The target is the citrate lyase acyl carrier protein from bacteria: MEIVQKAVAGTLESSDIMIRVSPSDELDIVINSTVEAQFGDEILKTVKEILSKLNIDKIKILIDDKGALDCVLRARLITALIRSTKDQTLWEKIQ

The starting binder is a nanobody, numbered sequentially along its chain: DVQLVESGGGLVQPGGSLRLSCAASESIFSDDDMAWYRQGPGEQRELVAVILEFGITAYADSVKGRFTISRDNAKNMVYLLMSNLRPEDTAVYYCNRLGGEPWGQGTQVTVSS

A model of the two together, with the target as the first chain:
């Protein structure tokens, strides 16, 4: 699975999350949660779980969380990954 | 301006089913992430389901496995199929863009014997 282009999913609206992905030679995840700092660790755990399931270890991810539910985070991350890999089968692989 | 009209609510017995509909102006659906929300008596409005690009859907834990969100972009419609309804599903249901405002009037769903 290869990240071939920059992509974005989500918004900065209340209860949403914005996820930006780009190609990288290493795993680089930056999370900014302005709602509650303690949710950053939960978000990171979910992101790493999904990346592990998809065997992705070379990606840069920037996350701006505005209080998204876990299900919204997962949906937005998968959307960004589909856009960045151009592989729409990812949704089927993660279900 | 986008206008959203919810319909399909009603009174139903526990275990029953309803399909809610959301009609929107043409300008909203092909590129927008859409959602259903609900607000029960004395409660804050909560997210129920979302439908995103590529057919991606997600659900709140309280409705997962019972509710199905879908869309028909040709008709500018979003649907919520609710199955195995419970009294705690009683609420006014709203559709909107994910994180969006303003809100329509919603459609009342009442689950009672």
């Amino acid at each position: 699975m290869e990240i071939v282009q920059k992509a974005v999913a989500g918004t900065l609206e209340s209860s949403d999350i914005m996820i930006r992905v780009s190609p990288s030679d290493e795993l680089d995840i930056v999370i900014n949660s302005t709602v509650e700092a303690q949710f950053g660790d939960e978000i990171l755990k979910t992101v790493k779980e999904i990346l592990s399931k998809l065997n992705i270890d070379k990606i840069k991810i920037l996350i701006d969380d505005k209080g998204a539910l876990d299900c919204v985070l997962r949906a937005r991350l998968i959307t960004a990954l589909i856009r960045s890999t151009k592989d729409q089968t990812l949704w089927e692989k993660i279900q | 301006d986008v206008q959203l009209v919810e319909s399909g609510g009603g009174l139903v017995q526990p275990g029953g089913s309803l399909r809610l509909s959301c009609a929107a102006s043409e300008s909203i659906f092909s590129d927008d992430d859409m959602a259903w929300y609900r607000q029960g008596p004395g409660e804050q409005r909560e997210l129920v389901a979302v439908i995103l690009e590529f057919g991606i859907t997600a659900y709140a834990d309280s409705v997962k496995g019972r509710f199905t969100i879908s869309r028909d972009n040709a008709k500018n419609m979003v649907y919520l199929l609710m199955s195995n309804l419970r009294p705690e599903d009683t609420a006014v249901y709203y559709c909107n863009r994910l994180g969006g405002e303003p809100w329509g009037q919603g459609t009342q769903v009442t689950v009672s014997s």

The site spans a helical surface of the target, including C71, A75, R76, I78, T79, I82, R83, Q88 and W91, and nearby loop residues such as E13, S14 and L69. The nanobody meets it mainly through CDR2. All structures and binding effects here are computed, and none is measured. Each design is compared with the parent sequence, the best so far, and replacements are carried forward only where stated.

What do E53Q and G99D do together? Binder E53 in CDR2 forms a salt bridge with target R83, and G99 in CDR3 grazes target E13 and S14.

Result: Predicted affinity falls sharply, and no reliable pose emerges. Losing the charge pair could be responsible, as could placing an acid near E13.

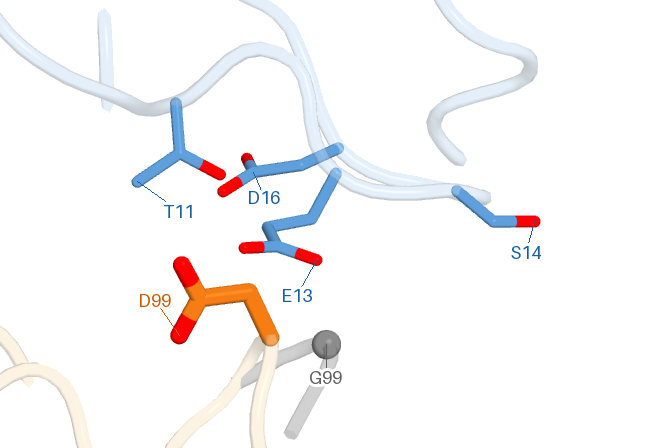
G99D near target T11, E13, S14 and D16, with the old side chain gray, the new one orange and target residues blue. In every panel, a dashed line is a polar contact in that particular model; the text goes by what most predictions agree on, which may be fewer bonds.

How does I56L fare? This CDR2 isoleucine packs against target A75, I78, T79 and W91.

Result: The design ranks far lower, with no dependable placement. Leucine is just as hydrophobic but branches farther from the backbone, so shape probably matters here.

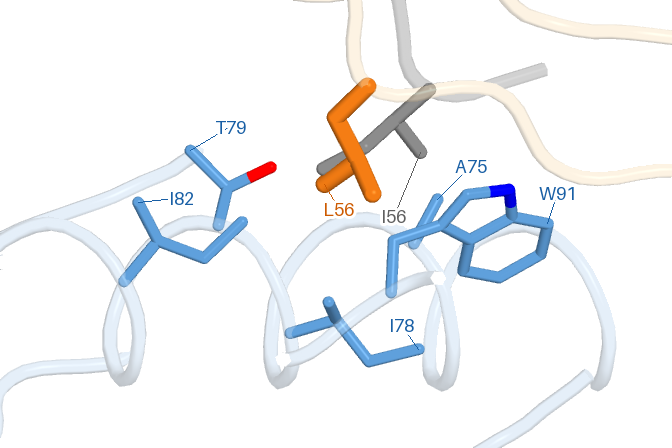
I56L beside target A75, I78, T79, I82 and W91.

What follows from D33Q with Y59I? D33 in CDR1 lies against target R76 and forms a salt bridge with it, while Y59 in CDR2 brushes target C71.

Result: Computed binding goes down steeply. Q33 makes only a hydrogen bond to R76, I59 still brushes C71, and binder F54 loses target T79. The missing charge is a plausible cause, though Y59I may contribute.

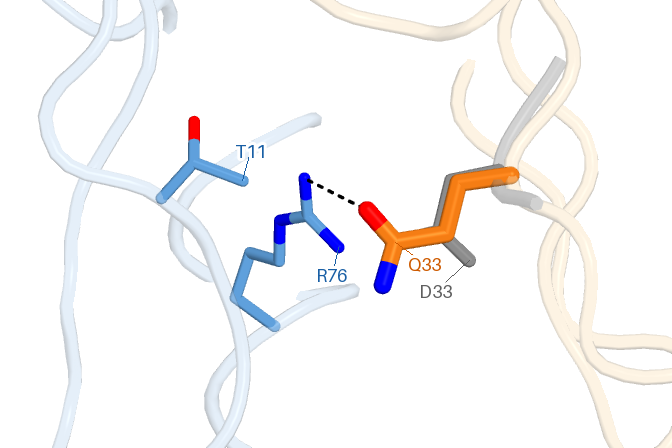
D33Q with target T11 and R76.

What about D33E with L52A? D33 pairs with target R76, and L52 in CDR2 rests on target A75.

Result: Predicted affinity decreases greatly, and the pose is uncertain. Glutamate keeps the charge while alanine removes hydrophobic bulk, but this design cannot separate their effects.

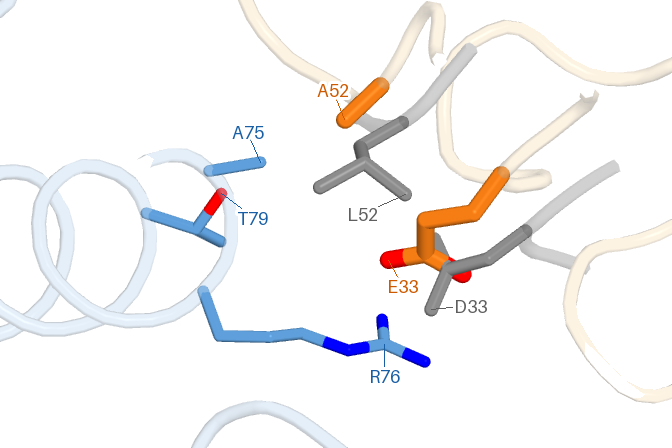
D33E and L52A near target A75, R76 and T79.

What does G99H do? Binder G99 has no side chain and only skims target E13 and S14.

Result: Predicted affinity rises, and G99H joins the parent sequence. H99 packs against target E13 and D16 and hydrogen-bonds to D16. A ring that can donate hydrogen bonds appears to suit this acidic loop.

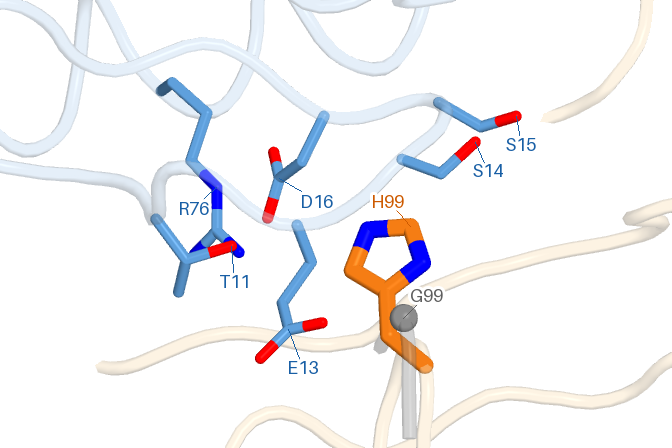
G99H beside target T11, E13, S14, S15, D16 and R76.

How do L52Y and G55D fare together? L52 sits on target A75, and the backbone of G55 in CDR2 hydrogen-bonds to target W91.

Result: The design ranks much lower and adopts another pose. Y52 lies on target V8, M18 and R20, and D55 finds no stable partner. The original fit may lack room for tyrosine or depend on glycine's flexibility.

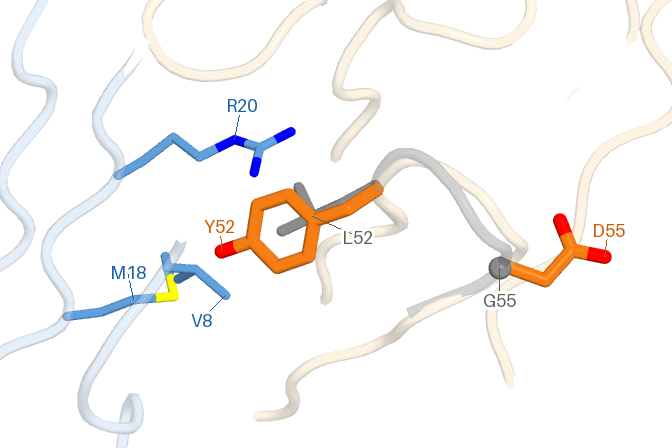
L52Y and G55D, with target V8, M18 and R20.

What happens with F54P? This CDR2 phenylalanine lies across target T79, I82, R83 and Q88.

Result: Computed binding goes far down. P54 merely grazes T79 and Q88, binder G55 loses its bond to W91, and binder I56 leaves T79. Proline removes a broad aromatic face and probably distorts the loop.

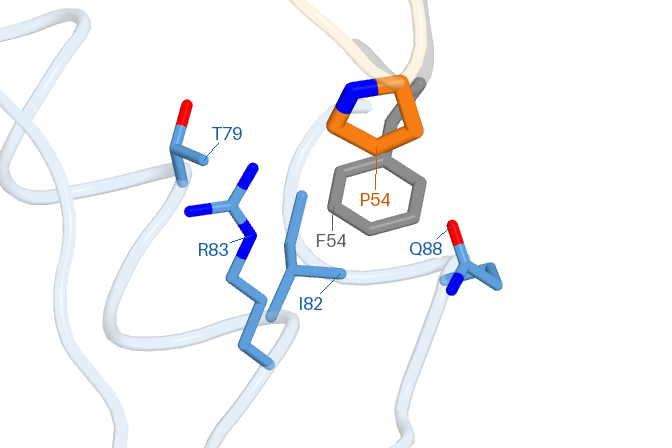
F54P with target T79, I82, R83 and Q88.

What does L52A do alone? The leucine covers target A75.

Result: Predicted affinity decreases. A52 only brushes target T79, and binder F54, G55 and H99 lose contacts with T79, W91 and E13, respectively. Binder L98 gains target V72 and H99 bonds to the backbone of target S15, apparently without compensating. Leucine may help seat this parent's CDR2.

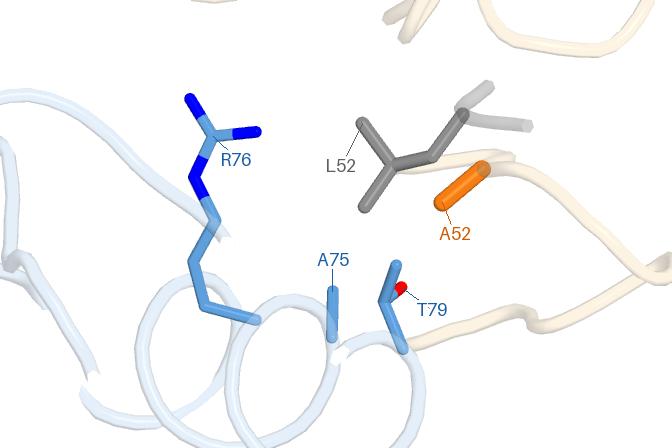
L52A near target A75, R76 and T79.

What is the effect of D33W? The aspartate forms the salt bridge to target R76.

Result: Predicted affinity falls a long way. The nanobody shifts to a different pose, with W33 on target K53 and L54. A bulky neutral ring is probably a poor substitute for an acid at R76.

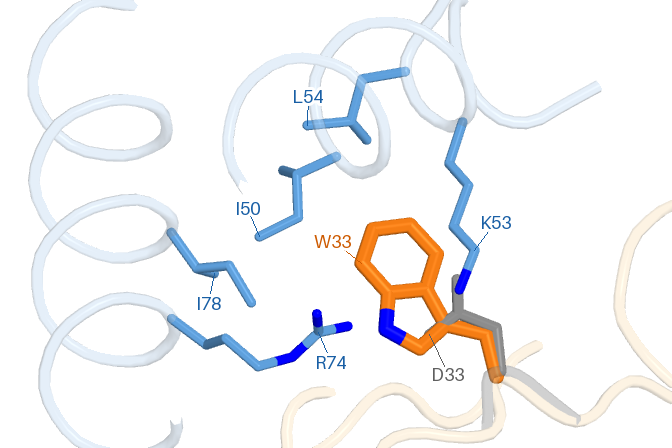
D33W with target I50, K53, L54, R74 and I78.

How does I56L fare with H99 present? Binder I56 now contacts target A75, I78, T79, I82 and W91.

Result: Again the design ranks far lower and has no trustworthy pose. The repeat supports the idea that this patch prefers branching close to the backbone.

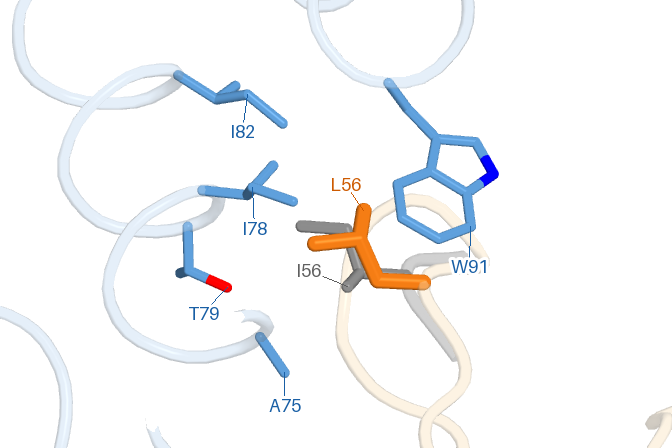
I56L among target A75, I78, T79, I82 and W91.

What do D33S and F54W do together? D33 pairs with target R76, and F54 covers target T79, I82, R83 and Q88.

Result: Computed binding goes down heavily. S33 just reaches T79, and W54 keeps only T79 and I82. Binder D32 takes over R83 from E53, G55 loses W91, framework L47 moves from target L69 to C71, and L52 gains I78. Either replacement could drive this rearrangement.

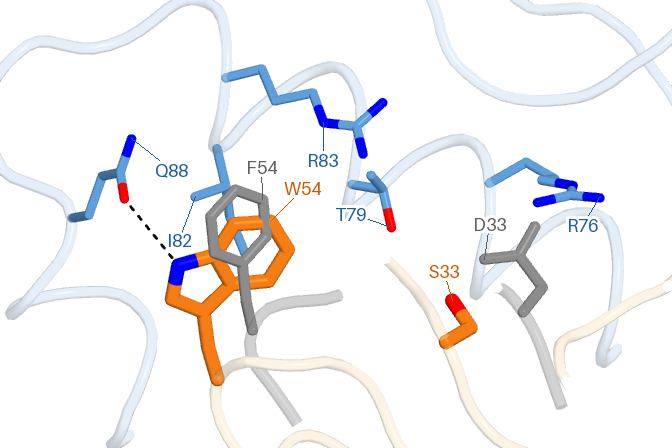
F54W and D33S with target R76, T79, I82, R83 and Q88.

And F54W by itself? The phenylalanine spans target T79, I82, R83 and Q88.

Result: Predicted affinity decreases sharply. W54 retains I82, R83 and Q88 but loses T79. That modest change hardly explains so large a drop, though the bigger ring may fit less well.

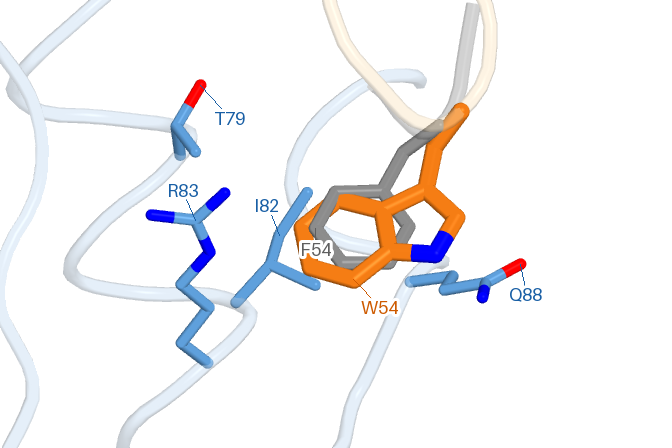
F54W against target T79, I82, R83 and Q88.

What comes of L52S with G55A? L52 touches target A75, and the G55 backbone bonds to target W91.

Result: The design ranks much lower, with no convincing pose. Serine gives up hydrophobic packing and alanine restricts the backbone, and either might unsettle CDR2.

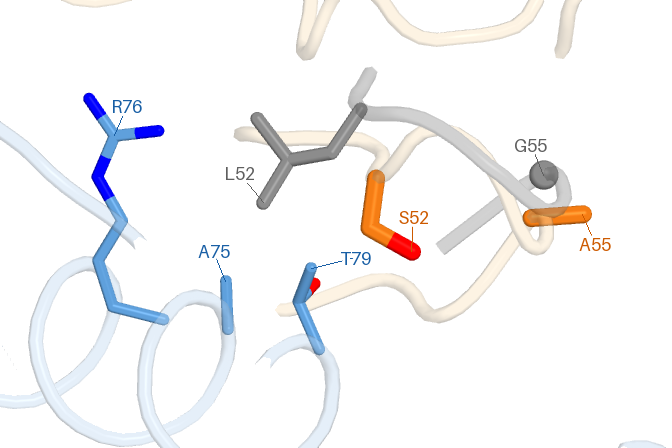
L52S and G55A near target A75, R76 and T79.

How does A58T with Y59W fare? In CDR2, A58 packs against target C71, which Y59 touches only lightly.

Result: Predicted affinity falls steeply. T58 contacts both C71 and A75, while W59 remains marginal. The contacts do not explain the loss, although crowding is possible.

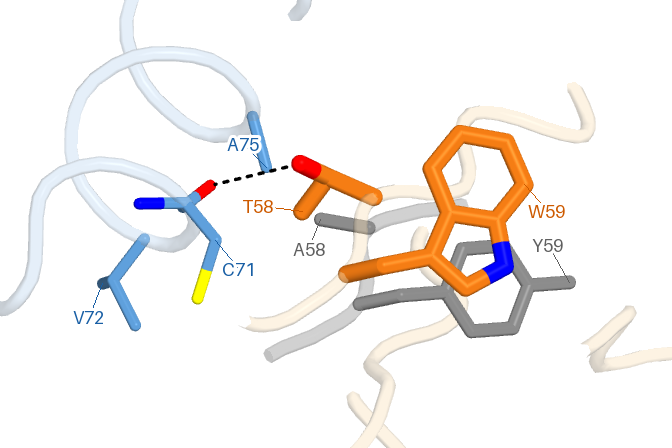
A58T and Y59W with target C71, V72 and A75.

What do D33E and I56V do together? D33 pairs with target R76, and I56 contacts target A75, I78, T79, I82 and W91.

Result: Predicted affinity increases, and both replacements enter the parent sequence. E33 keeps the salt bridge, and V56 holds A75, I78 and W91 while releasing T79 and I82. Valine retains the early branching that leucine lacks, and glutamate may reach R76 more easily, but neither can be credited alone.

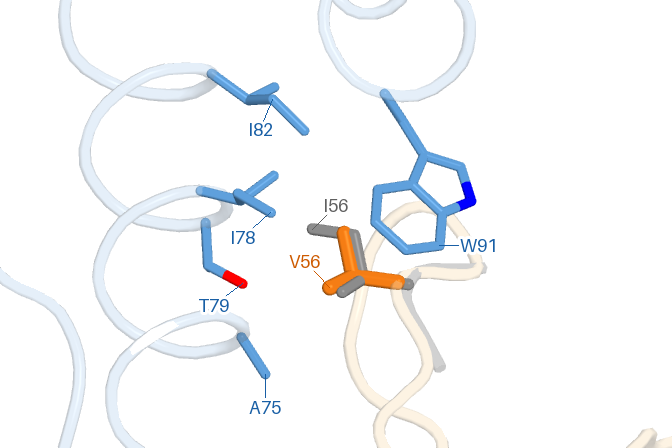
I56V beside target A75, I78, T79, I82 and W91.

What about F29A with L52A? F29 in CDR1 has no lasting target contact, and L52 rests on target A75.

Result: Computed binding is about unchanged, so the parent sequence stays. A29 remains unengaged and A52 grazes target T79. Binder E33 adds packing on R76 and L47 on C71, but H99 loses E13 and its bond to D16, and binder K64 nears the like-charged target R74. Gains and losses may cancel, so the need for leucine seems to depend on context.

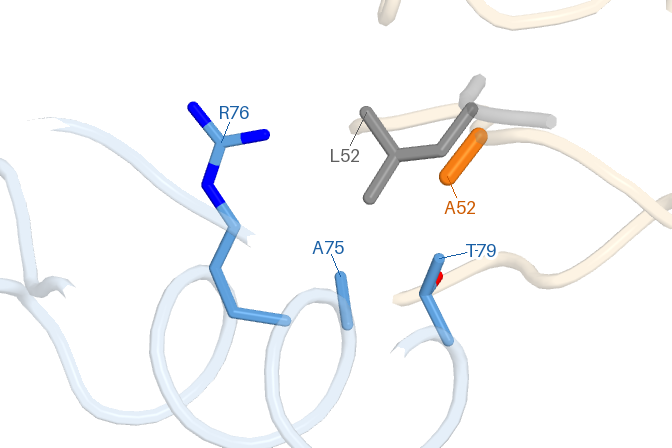
L52A with target A75, R76 and T79.

What follows from Y59L with L98F? Y59 brushes target C71, and L98 in CDR3 makes only slight contact with target R76.

Result: Computed binding goes up, and both replacements are carried forward. L59 still just brushes C71, while F98 packs on target V72 and R76. An aromatic ring can cover both a hydrophobic side chain and an arginine, which may explain the gain.

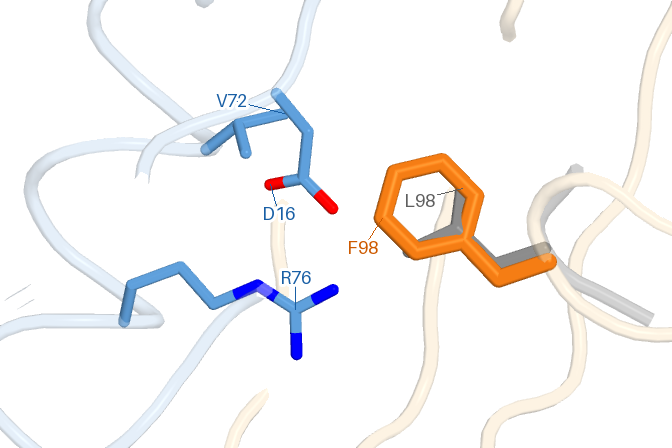
L98F near target D16, V72 and R76.

What does the reversal F98L do, with L59 kept? Binder F98 lies on target V72 and R76.

Result: Predicted affinity falls, and F98 stays. L98 loses V72 and only skims target D16 and R76. This isolates a benefit from phenylalanine, probably through its broader packing, while the contribution of Y59L remains unknown.

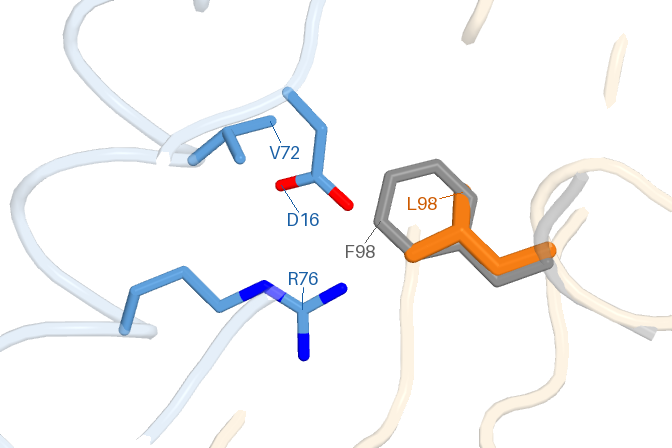
F98L near target D16, V72 and R76.

The best design overall carries D33E, I56V, Y59L, L98F and G99H, and ranks far higher than the start, with a confidently predicted interface: DVQLVESGGGLVQPGGSLRLSCAASESIFSDDEMAWYRQGPGEQRELVAVILEFGVTALADSVKGRFTISRDNAKNMVYLLMSNLRPEDTAVYYCNRFHGEPWGQGTQVTVSS

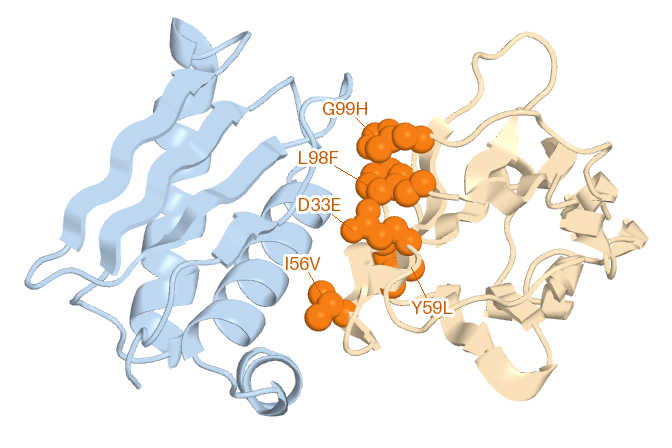
The final complex, with the target pale blue, the binder pale orange and side chains that differ from the start as orange spheres.

For this target, the predictions favor a closely fitted CDR2 on the helical surface. That means phenylalanine at binder position 54 across T79, I82, R83 and Q88, and valine or isoleucine at 56 against A75, I78 and W91. The best design also keeps G55 for its backbone bond to W91, L52 on A75 and a small A58 on C71. Acids at binder positions 33 and 53 pair with target R76 and R83. In CDR3, the predictions favor phenylalanine at 98 over V72 and R76, and histidine at 99 against E13 and D16.

They argue against leucine at 56, proline or tryptophan at 54, and tryptophan at 33. Other replacements that remove either acid, displace G55 or enlarge A58 also call for caution, although their poor rankings come only from paired changes.